Minibinder design against a Pseudomonas CobW/HypB/UreG domain protein

The binder covers two helices and an adjoining loop of the target, a CobW/HypB/UreG nucleotide-binding domain-containing protein from Pseudomonas. This surface combines a hydrophobic patch with several acidic side chains.

Target sequence: MQVQVFIGNAGDGKTSKLQEIQDRLIAAGKNTPIIQAGAYGEDGLLQILEVRAAGGQREILVDDCSRLQILKVLEWRSCAEGDPNFDDLVIHLARQD

Starting binder, 63 residues: NELFEFDEEEKRIIKELRKIARKMGISMSIFVEFVRPSLARLREDPEAGKKEILEKIEKYAKQ

In silico complex, binder last:
Amino acid sequence: MQVQVFIGNAGDGKTSKLQEIQDRLIAAGKNTPIIQAGAYGEDGLLQILEVRAAGGQREILVDDCSRLQILKVLEWRSCAEGDPNFDDLVIHLARQD
Amino acid sequence: NELFEFDEEEKRIIKELRKIARKMGISMSIFVEFVRPSLARLREDPEAGKKEILEKIEKYAKQ
Repeated sequence: MQVQVFIGNAGDGKTSKLQEIQDRLIAAGKNTPIIQAGAYGEDGLLQILEVRAAGGQREILVDDCSRLQILKVLEWRSCAEGDPNFDDLVIHLARQD
Repeated sequence: NELFEFDEEEKRIIKELRKIARKMGISMSIFVEFVRPSLARLREDPEAGKKEILEKIEKYAKQ
């Protein structure tokens, strides 16, 4: 499982980087809506990620992440090592401004 | 930052515990909540940390 985090100042194009990845995935025939992390609490984001991964998504795009949400995804990555359900999962996170 | 950065012995323990938790129907997100409070114990004494996390898994499965 891989986690990429886009951190930067306001206007650094973090959402645009997620959109570029989304465009590539759509071109490859994959419907990958960008999750708005601000709609979820600290535990709610992980639950949605698990649902998306169980549904067969292999790359997941998340915008507007808090520092605590990013921390919990990184903790999830470390605990998921060696779990075949998550080996090929890639999660892209953009931190909120 | 990498708060859950494990050495090879710790990785083996976490993989074993995850297999047990999965068999008991415990989601990854809940499993992470069992590991976080026991992280310091796992690093100081891997067998004691393993036992502590396993106790949390077993208590949850009985509810």

All structures and shifts in binding described here are computed, not measured.

At the start, the binder's second helix lays Met28, Phe31, Val32 and Val35 around target Cys79, while binder Ser29 hydrogen-bonds to target Glu50. The first helix pairs basic residues with target Glu81 and Asp83, and Phe4 and Phe6 of the binder's N-terminal loop rest against target Ser78. Each design is made from the best one so far, called the parent.

1. The predicted affinity with E33Y/V35L trails that of the parent. In the parent's second helix, Glu33 lies near the like-charged target Asp43, and Val35 touches target Cys79. Removing a repulsion might be expected to help, but the variant cannot be placed reliably on the target, so its contacts offer no explanation.

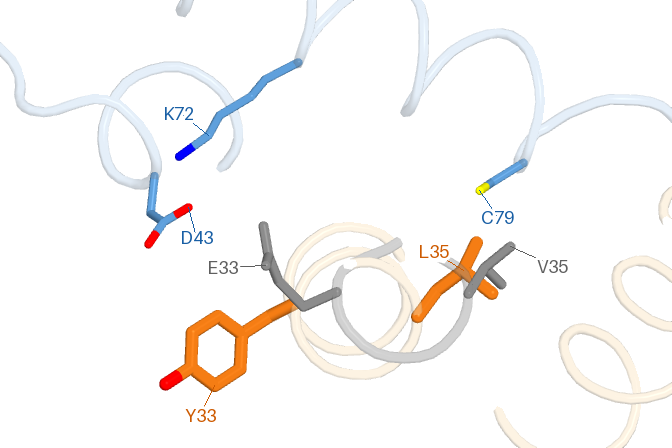
E33Y/V35L beside target Asp43, Lys72 and Cys79, with old side chains in gray, new ones in orange and target residues in blue. Only one of the repeated predictions is pictured each time, with dashes for its possible hydrogen bonds; the text follows the consensus of the predictions, so the two can differ.

2. The modelled interface after L3Y/V32A is plausibly less stable. Binder Leu3, in the loop, only grazes target Glu75, whereas binder Val32 sits against target Glu75, Trp76 and Cys79. Alanine may leave that site underfilled, although the new binding geometry is uncertain and the two changes cannot be separated.

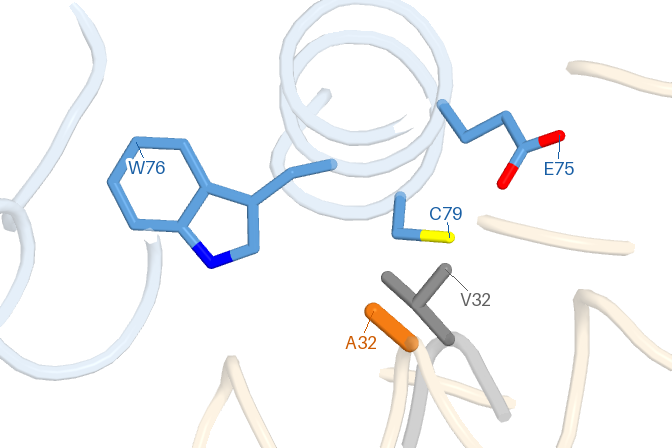
V32A with target Glu75, Trp76 and Cys79.

3. M28S/S29T is predicted to improve binding greatly, and this design becomes the parent. At the start of the second helix, Ser28 gives up methionine's contacts with target Cys79 and Ala80, stays against target Trp76 and Phe86, and adds a hydrogen bond to that tryptophan. Binder Thr29 keeps serine's hydrogen bonds to target Glu50 and extends its packing from target Leu46 to Glu50 and Trp76. The gain could come from the new bond, threonine's extra methyl group or both.

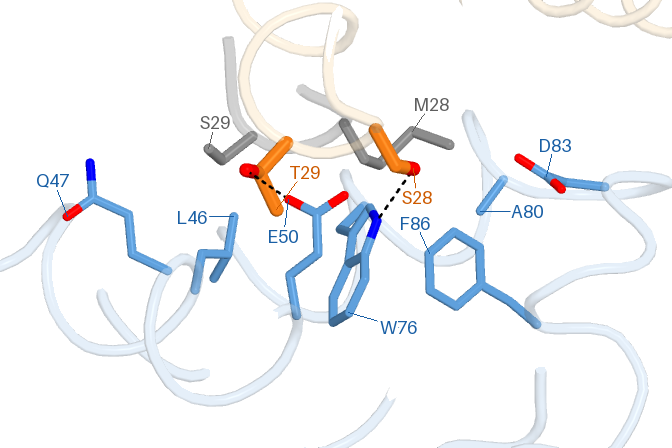
M28S/S29T among target Leu46, Glu50, Trp76, Ala80 and Phe86.

4. The binder with R22I/V32Y is expected to underperform the parent by a wide margin. Isoleucine cannot form the salt bridge that Arg22, in the first helix, makes with target Asp83. Tyrosine may also be too large for valine's place against target Glu75, Trp76 and Cys79. With no dependable model of the complex, both reasons are inferences.

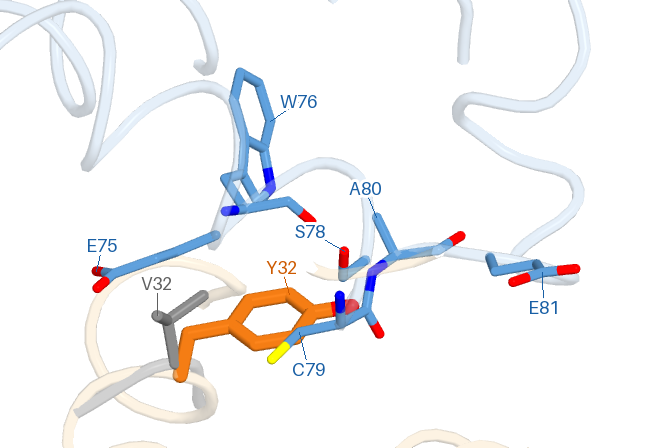
V32Y laid onto the parent's pose, near target Glu75, Trp76 and Cys79.

5. Relative to the parent, F4H/K15Y sharply weakens the predicted association. Binder Phe4 covers target Glu75, Ser78 and Cys79, while Lys15 in the first helix only brushes target Gly82. A more polar ring at position 4 could cost packing, but the variant finds no clear placement and either change may be responsible.

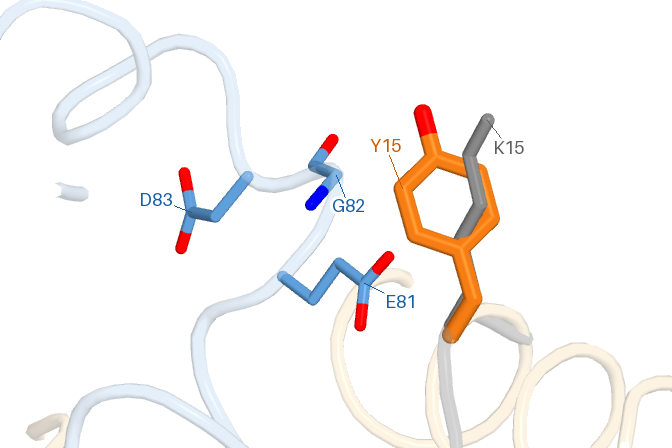
K15Y laid onto the parent's pose, near target Glu81, Gly82 and Asp83.

6. The computed affinity with K11H/V32L falls far below the parent's. Lys11, in the first helix, forms a salt bridge with target Glu81 that a mostly neutral histidine is unlikely to keep. Leucine preserves the hydrophobic character of binder Val32 but is longer and may fit poorly beside target Trp76 and Cys79. The new contacts are too uncertain to test either idea.

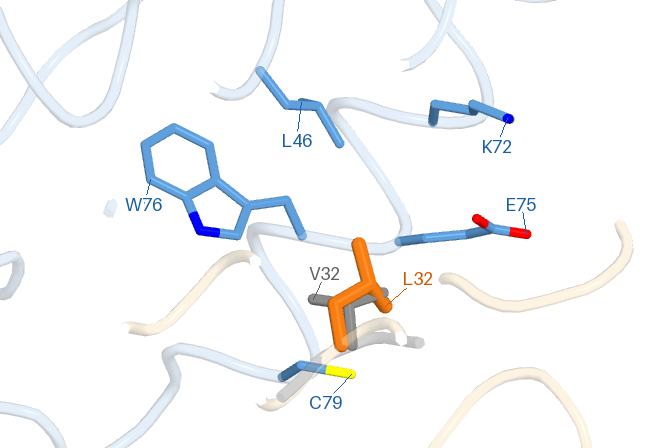
V32L with target Leu46, Lys72, Glu75, Trp76 and Cys79.

7. After F4L/S27L, the interface is predicted to be less stable. Binder Leu4 retains the backbone hydrogen bond to target Ser78 and the contact with target Glu75, but loses the ring's packing against target Ser78 and Cys79. Leu27, just before the second helix, leans on target Glu50, which serine scarcely reaches. The salt bridge to target Glu81 also passes from binder Lys11 to Lys15. The added contacts apparently do not make up for those lost.

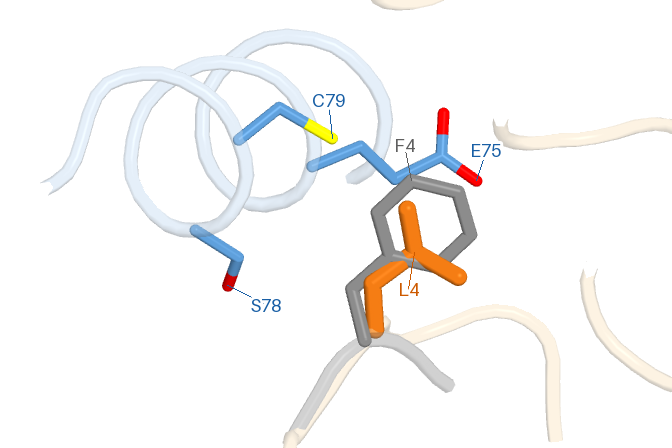
F4L beside target Glu75, Ser78 and Cys79.

8. F4H/T29K probably impairs binding severely, according to the prediction. Lysine might seem a good partner for target Glu50, but binder Thr29 already hydrogen-bonds to it and fits against target Leu46 and Trp76. No trustworthy arrangement emerges for the variant, and since F4H also appears in design 5, lysine cannot be singled out.

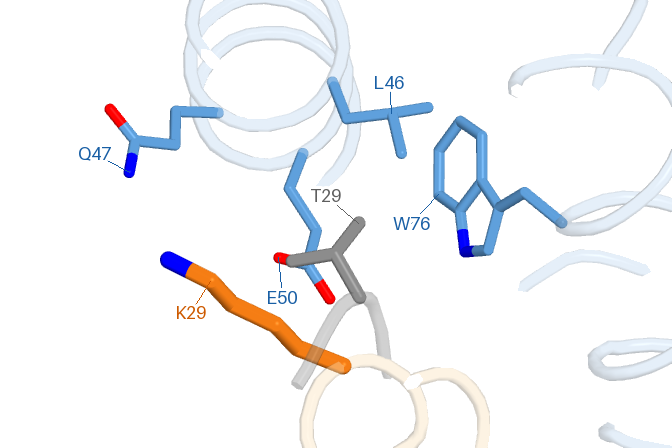
T29K with target Leu46, Gln47, Glu50 and Trp76.

9. The binder with F4Y/E5Q is predicted to fall well short of the parent. Binder Tyr4 hardly reaches target Ser78, losing phenylalanine's packing and backbone hydrogen bond. Position 5 has no lasting target contact with either side chain. This suggests that the added hydroxyl is poorly accommodated, though an indirect effect of E5Q remains possible.

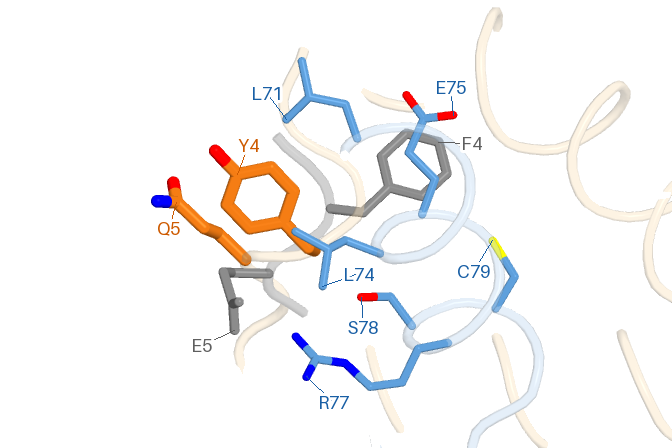
F4Y/E5Q near target Leu71, Glu75, Ser78 and Cys79.

10. Compared with the parent, F4Y/F31P greatly weakens the computed association. Binder Phe31 rests on target Cys79 from within the second helix, where proline would remove both an aromatic ring and a backbone hydrogen-bond donor. A distorted helix is plausible, but F4Y is already suspect and the bound structure is unresolved.

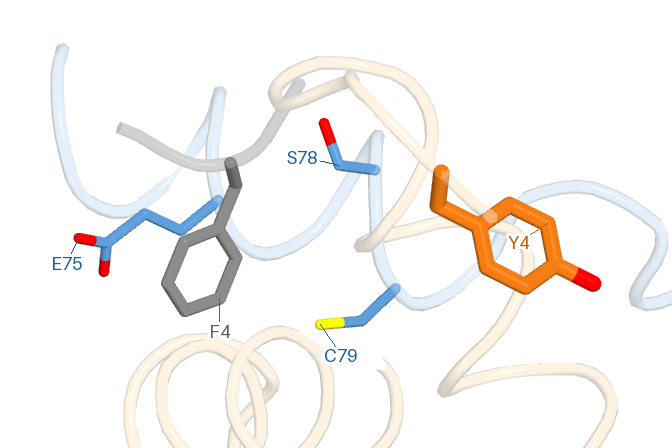
F4Y laid onto the parent's pose, beside target Glu75, Ser78 and Cys79.

11. The predicted affinity conferred by F4M/T29Y exceeds that of the parent, and both changes are carried forward. Binder Met4 covers less than phenylalanine but keeps the contact with target Glu75 and the backbone bond to target Ser78. Binder Tyr29 loses threonine's side-chain bond to target Glu50 and its contact with target Trp76, reaching target Gln47 instead. Binder Arg36 now also packs against its salt-bridge partner, target Glu75. The new packing may outweigh the losses, but neither change can be credited alone.

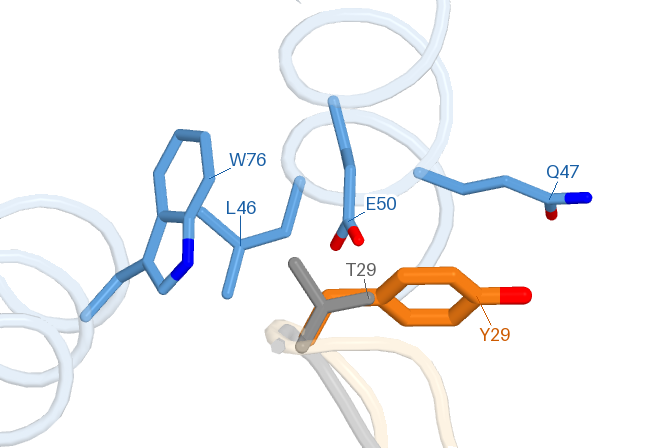
T29Y with target Leu46, Gln47, Glu50 and Trp76.

12. The modelled interface after S28Y/Y29S is plausibly more stable, making this the new parent. Binder Tyr28 spans target Glu50, Trp76, Cys79, Ala80 and Phe86, and hydrogen-bonds to target Asp83 in place of Trp76. A ring with a polar tip seems suited to this hydrophobic patch and its acidic rim. Binder Ser29 still touches target Leu46 and keeps the backbone bond to target Glu50. Elsewhere, binder Glu33 gains a salt bridge to target Lys72, while binder Arg18 loses its bridge to target Asp83.

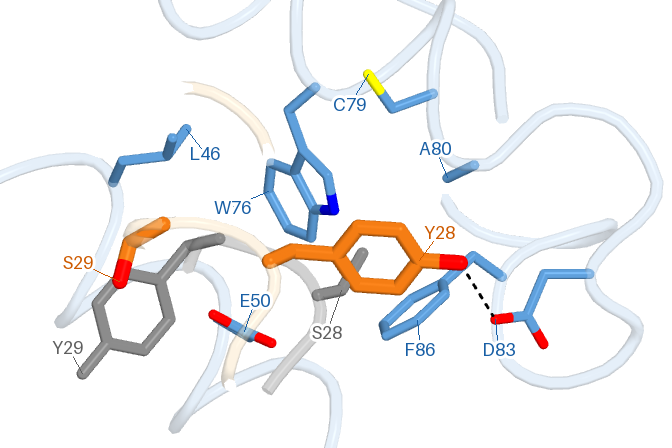
S28Y/Y29S among target Leu46, Glu50, Trp76, Asp83 and Phe86.

13. Y28S/V32T is expected to impair binding heavily. Binder Ser28 recovers the hydrogen bond to target Trp76 but loses most of tyrosine's packing and its bond to target Asp83. Binder Thr32 keeps valine's contacts and adds target Trp76, yet brings a hydroxyl into a largely nonpolar site. The bridge from binder Glu33 to target Lys72 also disappears. Both changes may contribute.

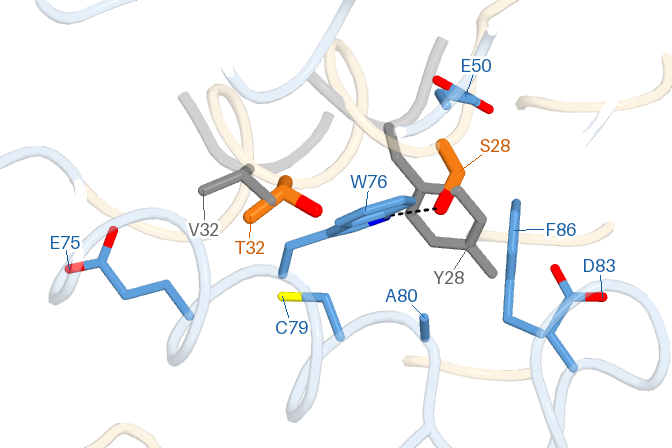
Y28S/V32T with target Glu50, Glu75, Trp76, Cys79, Asp83 and Phe86.

14. The binder with M4L/V32T markedly underperforms the parent in the prediction. Binder Met4 and Val32 both touch target Glu75, and the valine also meets target Cys79. The replacements are similar in size, so branching at position 4 or polarity at position 32 may matter, but the variant has no reliable docking to show which.

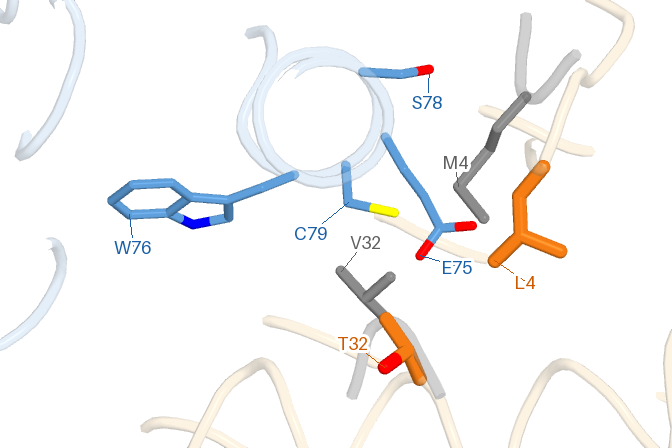
M4L/V32T beside target Glu75, Trp76, Ser78 and Cys79.

15. Relative to the parent, L3I/Y28S leaves the predicted association much weaker. Binder position 3 only skims target Leu71, before and after. Binder Ser28 again gives up the broad packing and the bond to target Asp83, and small gains at binder Ser29, Val32 and Val35 evidently do not compensate. Together with design 13, this points to the loss of tyrosine as the likely cause.

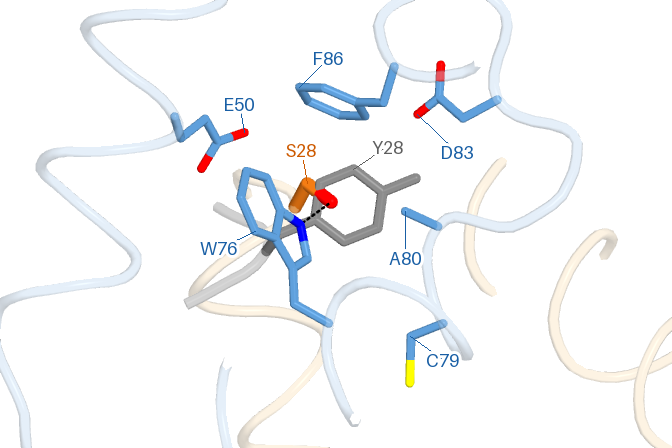
Y28S among target Glu50, Trp76, Cys79, Ala80, Asp83 and Phe86.

16. The expected affinity with L3F/E33H lags far behind the parent's. Binder Phe3 makes fuller contact with target Leu71 than leucine does, while binder His33 has no persistent partner. Replacing the glutamate removes the repulsion from target Asp43 but also the salt bridge to target Lys72. The bridge may matter more, although a cost from the bulkier loop residue is not excluded.

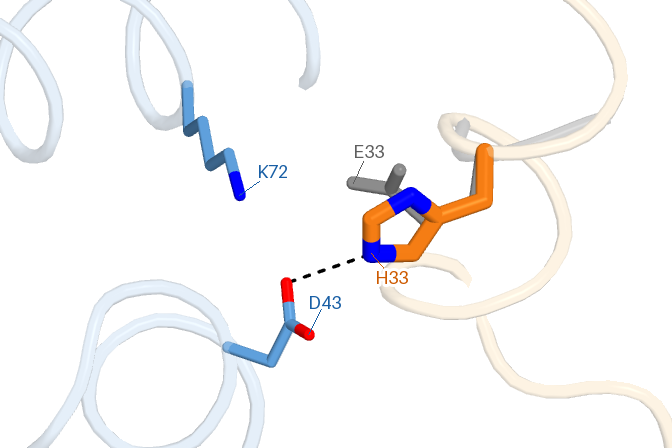
E33H with target Asp43 and Lys72.

17. The computed interface after L3I/S29T is about as stable as before, and the parent is retained. Binder Ile3 loses a marginal contact with target Leu71. Binder Thr29 keeps serine's contacts and adds a side-chain hydrogen bond to target Glu50. That bond brings no evident benefit, perhaps because it merely replaces bonds to water.

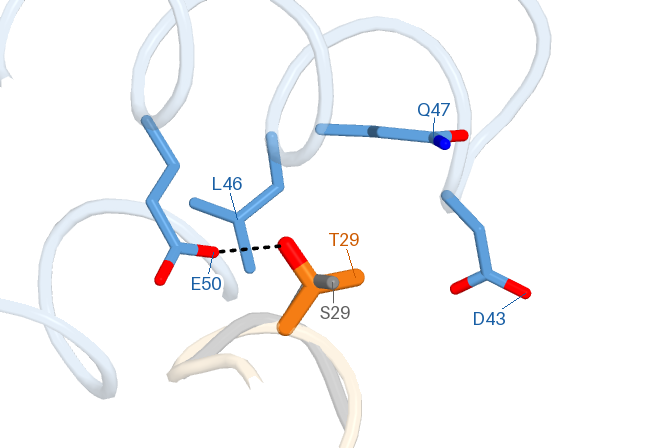
S29T near target Asp43, Leu46, Gln47 and Glu50.

18. M4L/Y28A is predicted to impair binding severely. Alanine can neither span the patch from target Trp76 to Phe86 nor reach target Asp83 as tyrosine does, which plausibly explains much of the loss. However, the variant's position on the target is uncertain, and M4L, beside target Glu75, is also part of design 14.

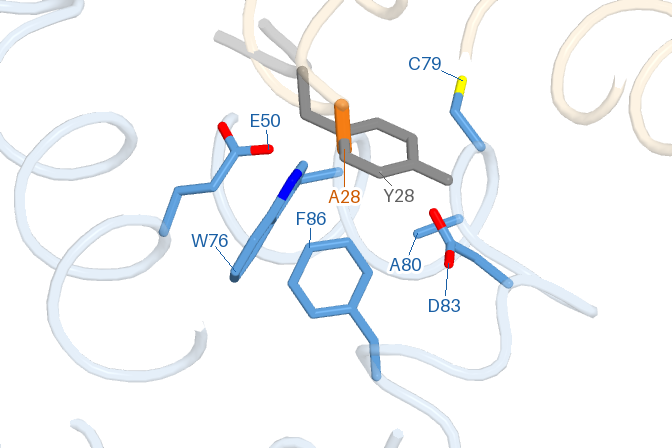
Y28A among target Glu50, Trp76, Cys79, Ala80, Asp83 and Phe86.

The best binder overall is design 12, with a confidently modelled interface and far better predicted binding than the start. It descends through designs 3 and 11, but position 29 returns to serine, so the net change is F4M/M28Y.

Final sequence: NELMEFDEEEKRIIKELRKIARKMGISYSIFVEFVRPSLARLREDPEAGKKEILEKIEKYAKQ

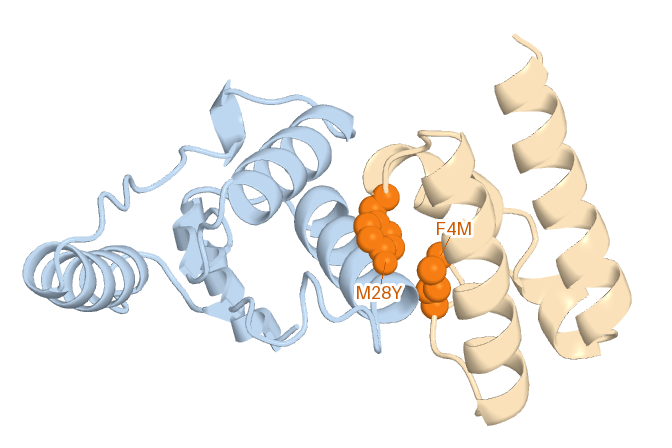
The whole final complex, with the target in pale blue, the binder in pale orange and the side chains that differ from the start as orange spheres.

Against this target, the predictions favor an interface centered on the binder's second helix. Position 28 does best with tyrosine, which covers the patch of target Trp76, Cys79, Ala80 and Phe86 and bonds to target Asp83. The backbone at positions 28 and 29 holds target Glu50 in every parent, while the side chain at 29 can be serine, threonine or, next to binder Ser28, tyrosine. Binder Phe6, Ile14, Phe31 and Val32 supply nonpolar cover for target Cys79, and methionine or phenylalanine at position 4 goes with a backbone bond to target Ser78.

Around this center, the predictions favor complementary charges: binder Lys11, Arg36 and Glu33 facing target Glu81, Glu75 and Lys72, respectively. They disfavor shrinking binder Tyr28, making binder Val32 smaller, larger or more polar, placing histidine, leucine or tyrosine at position 4, putting proline in the second helix, and removing the charges at positions 11 and 33. Because the changes all come in pairs, the preferences that recur, at positions 4, 28 and 32, are the best supported.